Engineer: What surface does this antibody Fv cover on its target, a carboxypeptidase regulatory-like domain-containing protein from Algoriphagus? Here are the sequences, numbered sequentially along each chain and not by an antibody scheme.

Target: MEFIWGKEKMRKIDHLVVLFLAFLFNGCQEFIHDSFDTFSGRLVNESGQPISGVELVLTQELDFTDFQNPVSISSIYTVRTDLSGRFRFVVPSKNFNNFYYLQIKPPYRFEIDFNGEKNFRNYTEVFSSERDAFGVVSLGDLTAVEK

Starting design: VH: EVQLQQSGPELVQPGASVKISCKTSGYTFDFHDMHWVKQSHGKSLEWIGGILVDTDRTSYKQSFKDKATLTVDKSSSTAYMELNSLTSEDSAVYYCATDNHDYWGQGTLVTVSA VL: DILLTQSPAILSVSPGERVSFSCRASQSIFFLLHWFQQRINGSPRLLIEYADHLQSGIPSRFSGSGSGTDFTLTINSVESEDIADYYCQQDNVPRSTFGSGTKLEIK

Modelled complex:
């Protein structure tokens, strides 16, 4: 589905609305000086068909304290897969911690090949160090099954 | 069948150390995590920490960071917890449990003598 | 770490009554909460994972509800075998915490 009026079809009124929304997003972003990591992917079954409407949680164990009094504060983000099975997390970038956990709501479990055998668990690891120049980490297709 | 078999009861002196084992079978040990839980007599469950077996990464409750050390031996599918500098407050039953907490060991009673 | 507050500490009910156990988290944990039963001299047993997913082999009289910070375990008709301690647990991989527990007594 295309929401863009193509290069040749956007009307002047539509251009003003798009520009206004862009200015509103830019002007309302409290994180102009912060960077963001984007994790994107698609949830599929064993046949490669998309799985929609599944709740996913992205977590990162964070310490915001000095080394003498570490207190772990978990950052927790959630999304649902869309009709094409796609999901996207946009999270603040932490230069000292590139390690995240992606958890999936039952009855689904991630299917992971481990030592030539299919194994199932409620989470998989993701790494922001694999981000491109725009801060996007493309996770590809992640396979899940109902267990 | 998944089984988590813990080592037997320990009676130890204050200041000593103890190493509790949790031998597993019936699942892919290296793929899953292991967690350890303390329960003092008549008291609630308390999470000690966990180890991500594949990577050997550990996480501990703050109060246990200087008390407990979690390790694994992948070749024997066995997890270990070592408790050091024991005091009477460490007397408890200690459990191992899988990452989904759907399988638990039978518990290991540790008694630090009075 | 995330604190879980269970209330009340003790529930005393008659057989056949409906009972509810409360668990409150110190911050939103979305659906990342589990419920356990521990009978006297037993290891904990998983009842409900991820707020509302009933485990295989657990009687249908058990159910879970809630999300965010407020969670409830319910037994819709208590039986004598349900005498136990009940714990909630948050599971924010790789870390975890348990609630203080609620003891169920049958009158």
């Amino acid at each position: 589905m295309e929401f863009i009026w193509g290069k040749e079809k956007m009307r002047k009124i539509d251009h003003l609305v798009v520009l206004f929304l862009a200015f509103l997003f830019n002007g309302c972003q409290e994180f102009i000086h912060d960077s963001f990591d984007t994790f994107s992917g698609r949830l599929v079954n064993e046949s490669g068909q998309p799985i929609s409407g599944v709740e996913l949680v992205l977590t990162q164990e964070l310490d915001f304290t000095d080394f003498q009094n570490p207190v772990s504060i978990s950052s927790i983000y959630t999304v649902r897969t869309d009709l094409s099975g796609r999901f996207r997390f946009v999270v603040p970038s932490k230069n000292f911690n590139n390690f995240y956990y992606l958890q999936i709501k039952p009855p689904y479990r991630f299917e992971i090949d481990f030592n030539g055998e299919k194994n199932f668990r409620n989470y998989t690891e993701v790494f922001s160090s694999e981000r491109d120049a725009f801060g996007v980490v493309s996770l590809g297709d992640l396979t899940a099954v109902e267990k | 069948e998944v089984q988590l078999q813990q080592s037997g009861p320990e009676l130890v002196q204050p200041g000593a150390s103890v190493k509790i084992s949790c031998k597993t079978s019936g699942y892919t040990f290296d793929f899953h995590d292991m967690h350890w839980v303390k329960q003092s007599h008549g008291k609630s469950l308390e999470w000690i920490g966990g180890i991500l077996v594949d990577t050997d990464r550990t996480s501990y409750k703050q109060s246990f960071k200087d008390k407990a050390t979690l390790t694994v031996d992948k070749s024997s599918s066995t997890a270990y917890m070592e408790l050091n500098s024991l005091t009477s407050e460490d007397s408890a039953v200690y459990y191992c449990a899988t990452d989904n907490h759907d399988y638990w060991g039978q518990g290991t009673l540790v008694t630090v003598s009075a | 770490d995330i604190l879980l507050t269970q209330s009340p500490a003790i529930l005393s009910v008659s057989p056949g009554e409906r009972v509810s156990f409360s668990c409150r988290a110190s911050q939103s944990i979305f659906f990342l909460l589990h419920w356990f039963q521990q009978r006297i001299n037993g290891s904990p047993r998983l009842l409900i994972e991820y707020a509302d997913h009933l485990q295989s082999g657990i009687p249908s009289r058990f159910s879970g509800s809630g999300s965010g910070t407020d969670f409830t375990l319910t037994i819709n008709s208590v039986e004598s075998e349900d005498i136990a301690d009940y714990y909630c647990q948050q599971d924010n991989v790789p870390r975890s915490t348990f609630g203080s527990g609620t003891k169920l007594e049958i009158k």

Analyst: It covers a stretch of strands and the loops beside them. The heavy chain meets target F114, N119, R121 and Y123, while the light chain reaches from target E61 and I76 across to the loop bearing K105 and P106. All structures and binding effects here are computed predictions, not laboratory measurements.

Engineer: What does the first step, heavy N100D in CDR-H3, do?

Analyst: Predicted binding is unchanged. The asparagine hydrogen-bonds to target N122, whereas aspartate, similar in shape but charged, only grazes it. That bond seems to matter little, and the starting design remains the parent sequence.

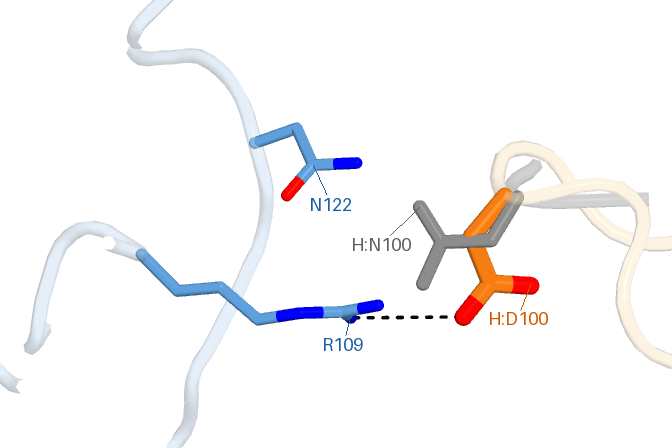
Heavy N100D near target R109 and N122, with the old side chain gray, the new one orange and target residues blue. Dashes in these pictures mark polar contacts in a single prediction; the discussion ignores those that don't recur across predictions.

Engineer: And heavy F31Y, in CDR-H1?

Analyst: It ranks lower and is dropped. The phenylalanine lies against target I112, F114, N119, F120 and R121, with a backbone hydrogen bond to R121. Tyrosine keeps all of this except the F120 contact. Its hydroxyl gains no hydrogen bond, so I infer that an added polar tip sits poorly on this partly hydrophobic patch.

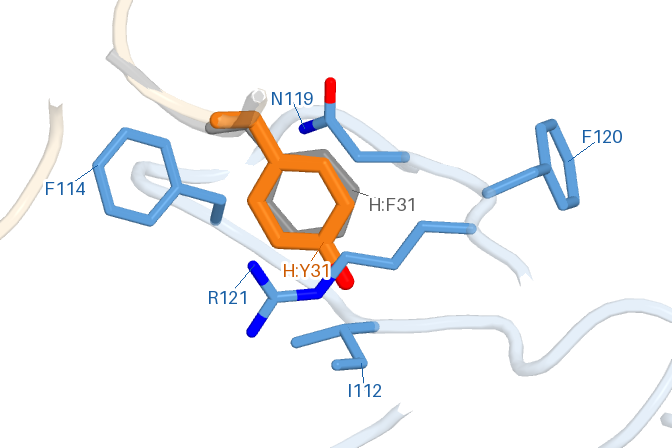
Heavy F31Y with target I112, F114, N119, F120 and R121.

Engineer: What about a ring in CDR-H3, heavy N100Y?

Analyst: It ranks about level with the parent sequence, which stays. Tyrosine gives up the bond to target N122 and finds no lasting contact, and light N92 loses its hydrogen bond to target S74. Again the N122 bond looks dispensable.

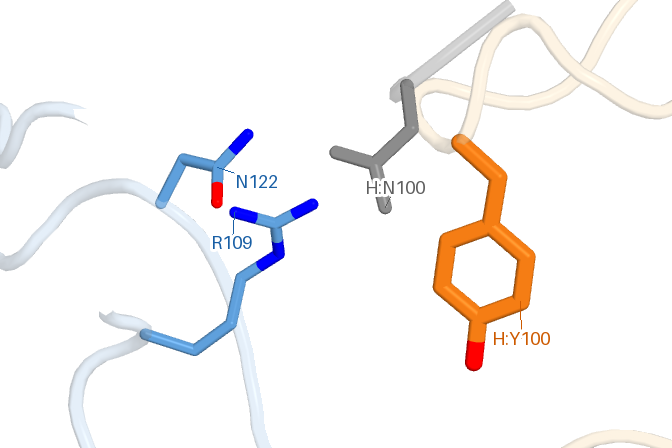
Heavy N100Y beside target R109 and N122.

Engineer: How does light Y50L fare in CDR-L2?

Analyst: The swap is predicted to destabilize the complex, so tyrosine stays. That residue rests on target P106 and N122, hydrogen-bonds to N122 and makes a backbone hydrogen bond with K105. Leucine retains only the P106 contact. Elsewhere, light L32 gains packing on target Q103, but light V93 loses its backbone bond to Q103 and heavy D33 its packing on target Y123. The loop probably suits a flat ring with a polar tip, and leucine offers neither feature.

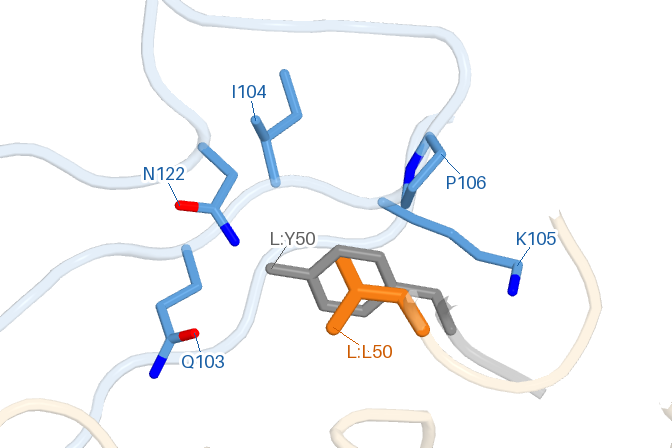
Light Y50L with target Q103, I104, K105, P106 and N122.

Engineer: What happens with light F30A, in CDR-L1?

Analyst: Predicted binding is improved, and this becomes the parent sequence. Phenylalanine packs against target I76 and T78, while alanine only brushes those and V57. Its neighbors adjust: light I29 now meets target I76, light L32 meets target Q103, and light Y50 hydrogen-bonds to Q103. Meanwhile, light V93 loses its backbone bonds to target T59 and Q103, and heavy D33 its packing on target Y123.

Removing the bulky ring may let the light chain settle more favorably against the strands. Some of the same losses accompany light Y50L, so they alone are unlikely to explain that drop.

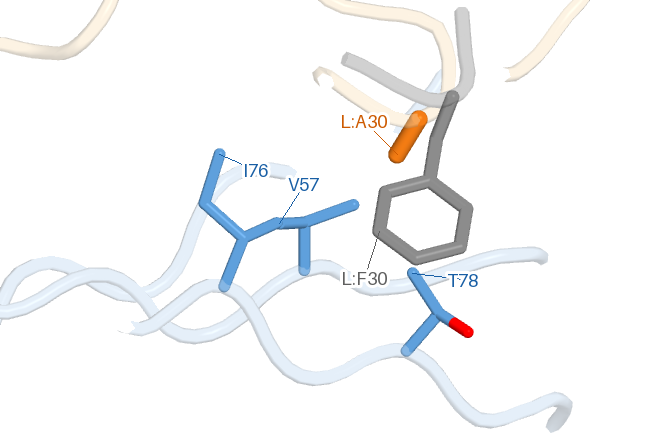
Light F30A with target V57, I76 and T78.

Engineer: And light Q27L, in the same loop?

Analyst: The ranking holds, so the swap is not carried forward. Glutamine hydrogen-bonds to the backbone of target S74. Leucine cannot do that with its side chain and has no stable contact. The bond may be worth little because water can replace it.

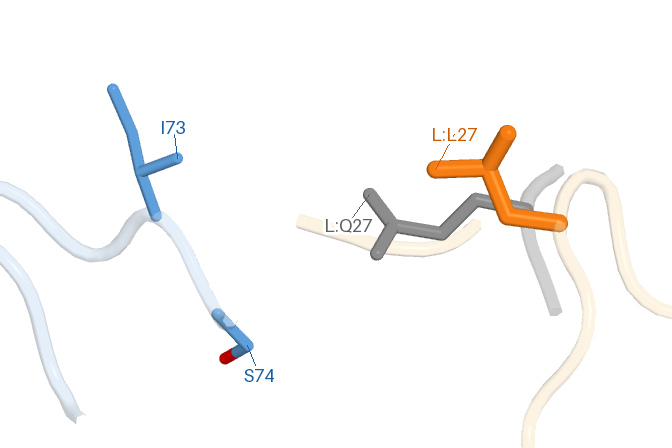
Light Q27L near target I73 and S74.

Engineer: What comes of heavy T55I, in CDR-H2?

Analyst: This swap is predicted to stabilize the complex, and it joins light F30A in the parent sequence. Threonine has no consistent contact, whereas the larger isoleucine packs on target E125, presumably along the carbons of its side chain. Heavy D33 regains its packing on target Y123, and heavy D54 forms a salt bridge with target R121, though it also approaches the like charge of E125. The gain may come from the new packing, a better seated loop, or both.

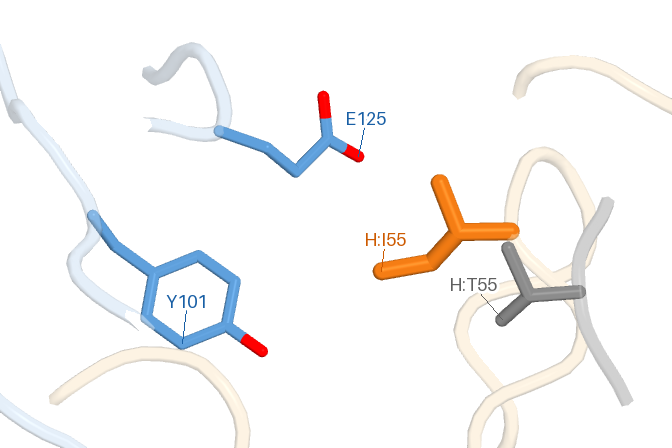
Heavy T55I with target Y101 and E125.

Engineer: How does heavy F31V compare?

Analyst: Predicted binding is about the same, and phenylalanine stays. In this parent sequence, the ring touches target I112, F114, N119 and R121. Valine keeps F114, N119 and the backbone bond to R121, but loses the packing on I112 and R121. Heavy D54 also loses contact with target F114, and light N92 its packing on target T59.

A full ring therefore seems unnecessary. The tolerance of nonpolar valine fits the idea that tyrosine's hydroxyl is the trouble, although the two swaps have different parent sequences.

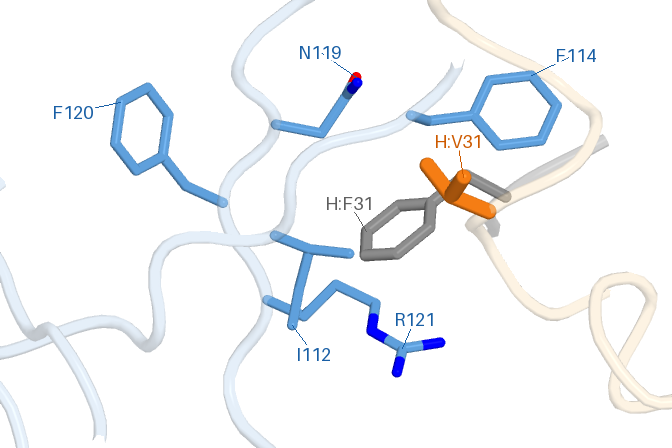
Heavy F31V with target I112, F114, N119, F120 and R121.

Engineer: What about heavy D30E, next door?

Analyst: It ranks neither higher nor lower and is left out. Both acids lie against target F114, so the extra methylene preserves the charge and reaches nothing new.

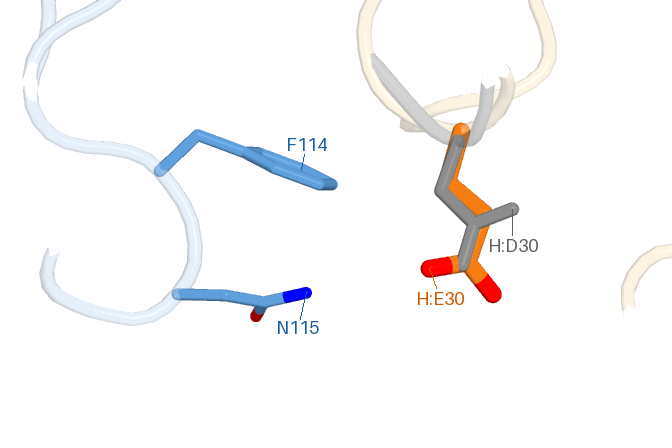
Heavy D30E beside target F114 and N115.

Engineer: What does light P94T do in CDR-L3?

Analyst: The complex is predicted to be about as stable, so proline remains. Threonine packs on target E61 and Y101 just as proline does. Light L32 picks up target V57, while light N92 loses a hydrogen bond to target T59. A compact side chain seems sufficient here, without proline's rigidity.

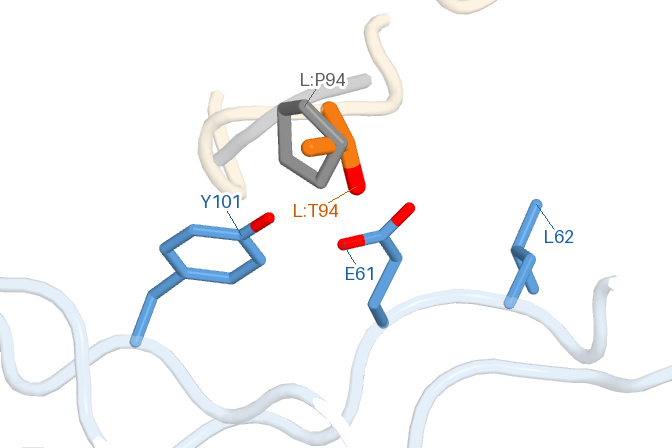
Light P94T with target E61, L62 and Y101.

Engineer: And heavy N100E?

Analyst: Predicted binding is unchanged, as is the parent sequence. By now the asparagine has no persistent contact. Glutamate packs on target R109 and N122, forms a salt bridge with R109 and hydrogen-bonds to the N122 backbone. Light Y50 also regains its hydrogen bond to target N122.

These contacts do not explain the flat outcome. The cost of stripping water from a charge and ordering a flexible side chain may cancel their benefit.

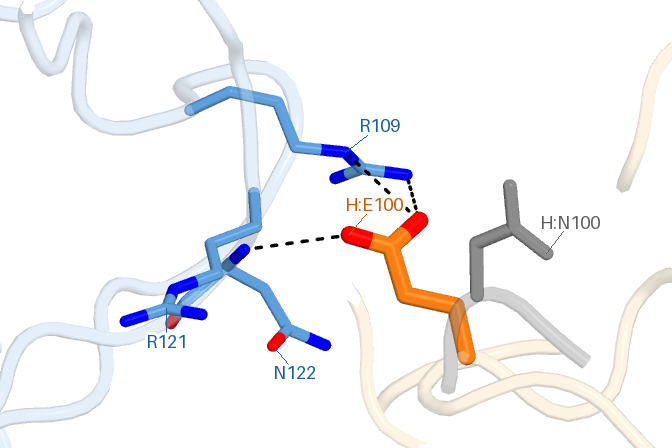
Heavy N100E with target R109, R121 and N122.

Engineer: Where does heavy D54L, in CDR-H2, rank?

Analyst: About where the parent sequence does, so it is not adopted. Aspartate touches target F114 and pairs with R121, but sits near the negative E125. Leucine keeps the F114 packing and removes both the attraction and the repulsion, which may offset each other. Heavy F31 also loses its backbone bond to target R121, with no evident net cost.

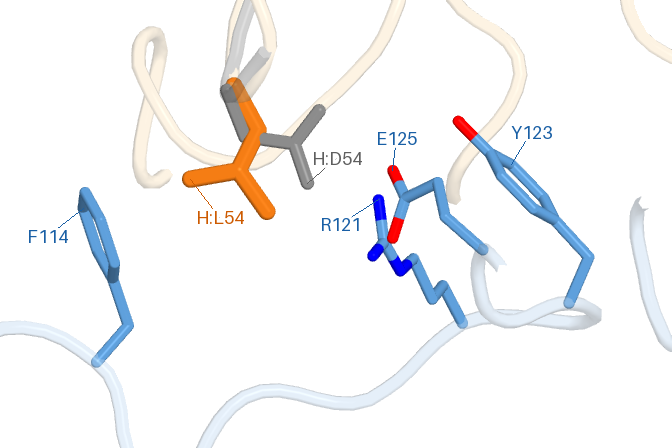
Heavy D54L with target F114, R121, Y123 and E125.

Engineer: And heavy D54N?

Analyst: Predicted binding again stays level, and aspartate is retained. Asparagine packs on target F114, trades the R121 salt bridge for a hydrogen bond and avoids the repulsion from E125. Acid, amide and hydrocarbon all fare alike here, which suggests that the salt bridge alone does not account for the gain from heavy T55I.

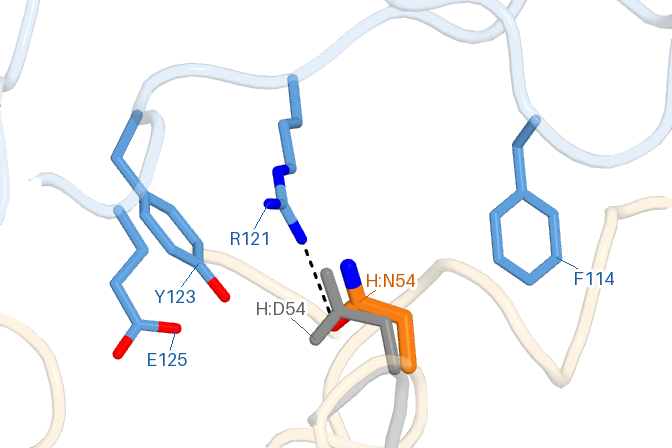
Heavy D54N with target F114, R121, Y123 and E125.

Engineer: What is the effect of heavy R57Y, also in CDR-H2?

Analyst: The ranking is essentially unchanged, and arginine stays. It forms a salt bridge with target E61 and lies against F99. Tyrosine hydrogen-bonds to E61 and loses the F99 contact. A neutral hydrogen-bond donor apparently serves as well as a positive one.

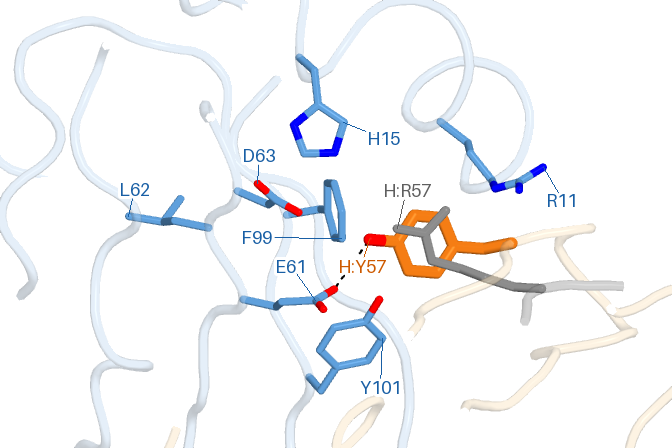
Heavy R57Y with target R11, H15, E61, L62, D63, F99 and Y101.

Engineer: Which design is best overall?

Analyst: The one carrying light F30A and heavy T55I. It ranks far higher than the starting design, and its interface is predicted with confidence.

Final design: VH: EVQLQQSGPELVQPGASVKISCKTSGYTFDFHDMHWVKQSHGKSLEWIGGILVDIDRTSYKQSFKDKATLTVDKSSSTAYMELNSLTSEDSAVYYCATDNHDYWGQGTLVTVSA VL: DILLTQSPAILSVSPGERVSFSCRASQSIAFLLHWFQQRINGSPRLLIEYADHLQSGIPSRFSGSGSGTDFTLTINSVESEDIADYYCQQDNVPRSTFGSGTKLEIK

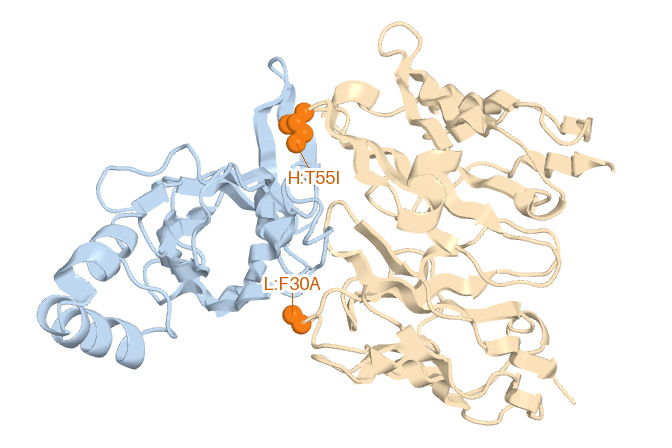
The whole final complex, with the target pale blue, the binder pale orange and the side chains that differ from the start as orange spheres.

Engineer: So what does this target want from a binder?

Analyst: The predictions favor a small side chain at light 30, facing target I76 and T78, and a hydrophobic one such as isoleucine at heavy 55, against target E125. They favor tyrosine at light 50, spanning target Q103, K105, P106 and N122, and a nonpolar residue at heavy 31, against target F114 and N119.

The modelled interface also rests on heavy T28 at target N119, heavy D33 at target Y123, light F31 over target V57 and light V93 against target Y101 and Q103. Light E49 and D52 supply acids for target R109 and K105. No step varies these positions, so their individual importance is unknown.

Light 27 and 94 and heavy 30, 54, 57 and 100 tolerate the swaps tried without a predicted gain. The predictions argue against phenylalanine at light 30, leucine at light 50 and tyrosine at heavy 31, and against assuming that an extra salt bridge or hydrogen bond makes a better design.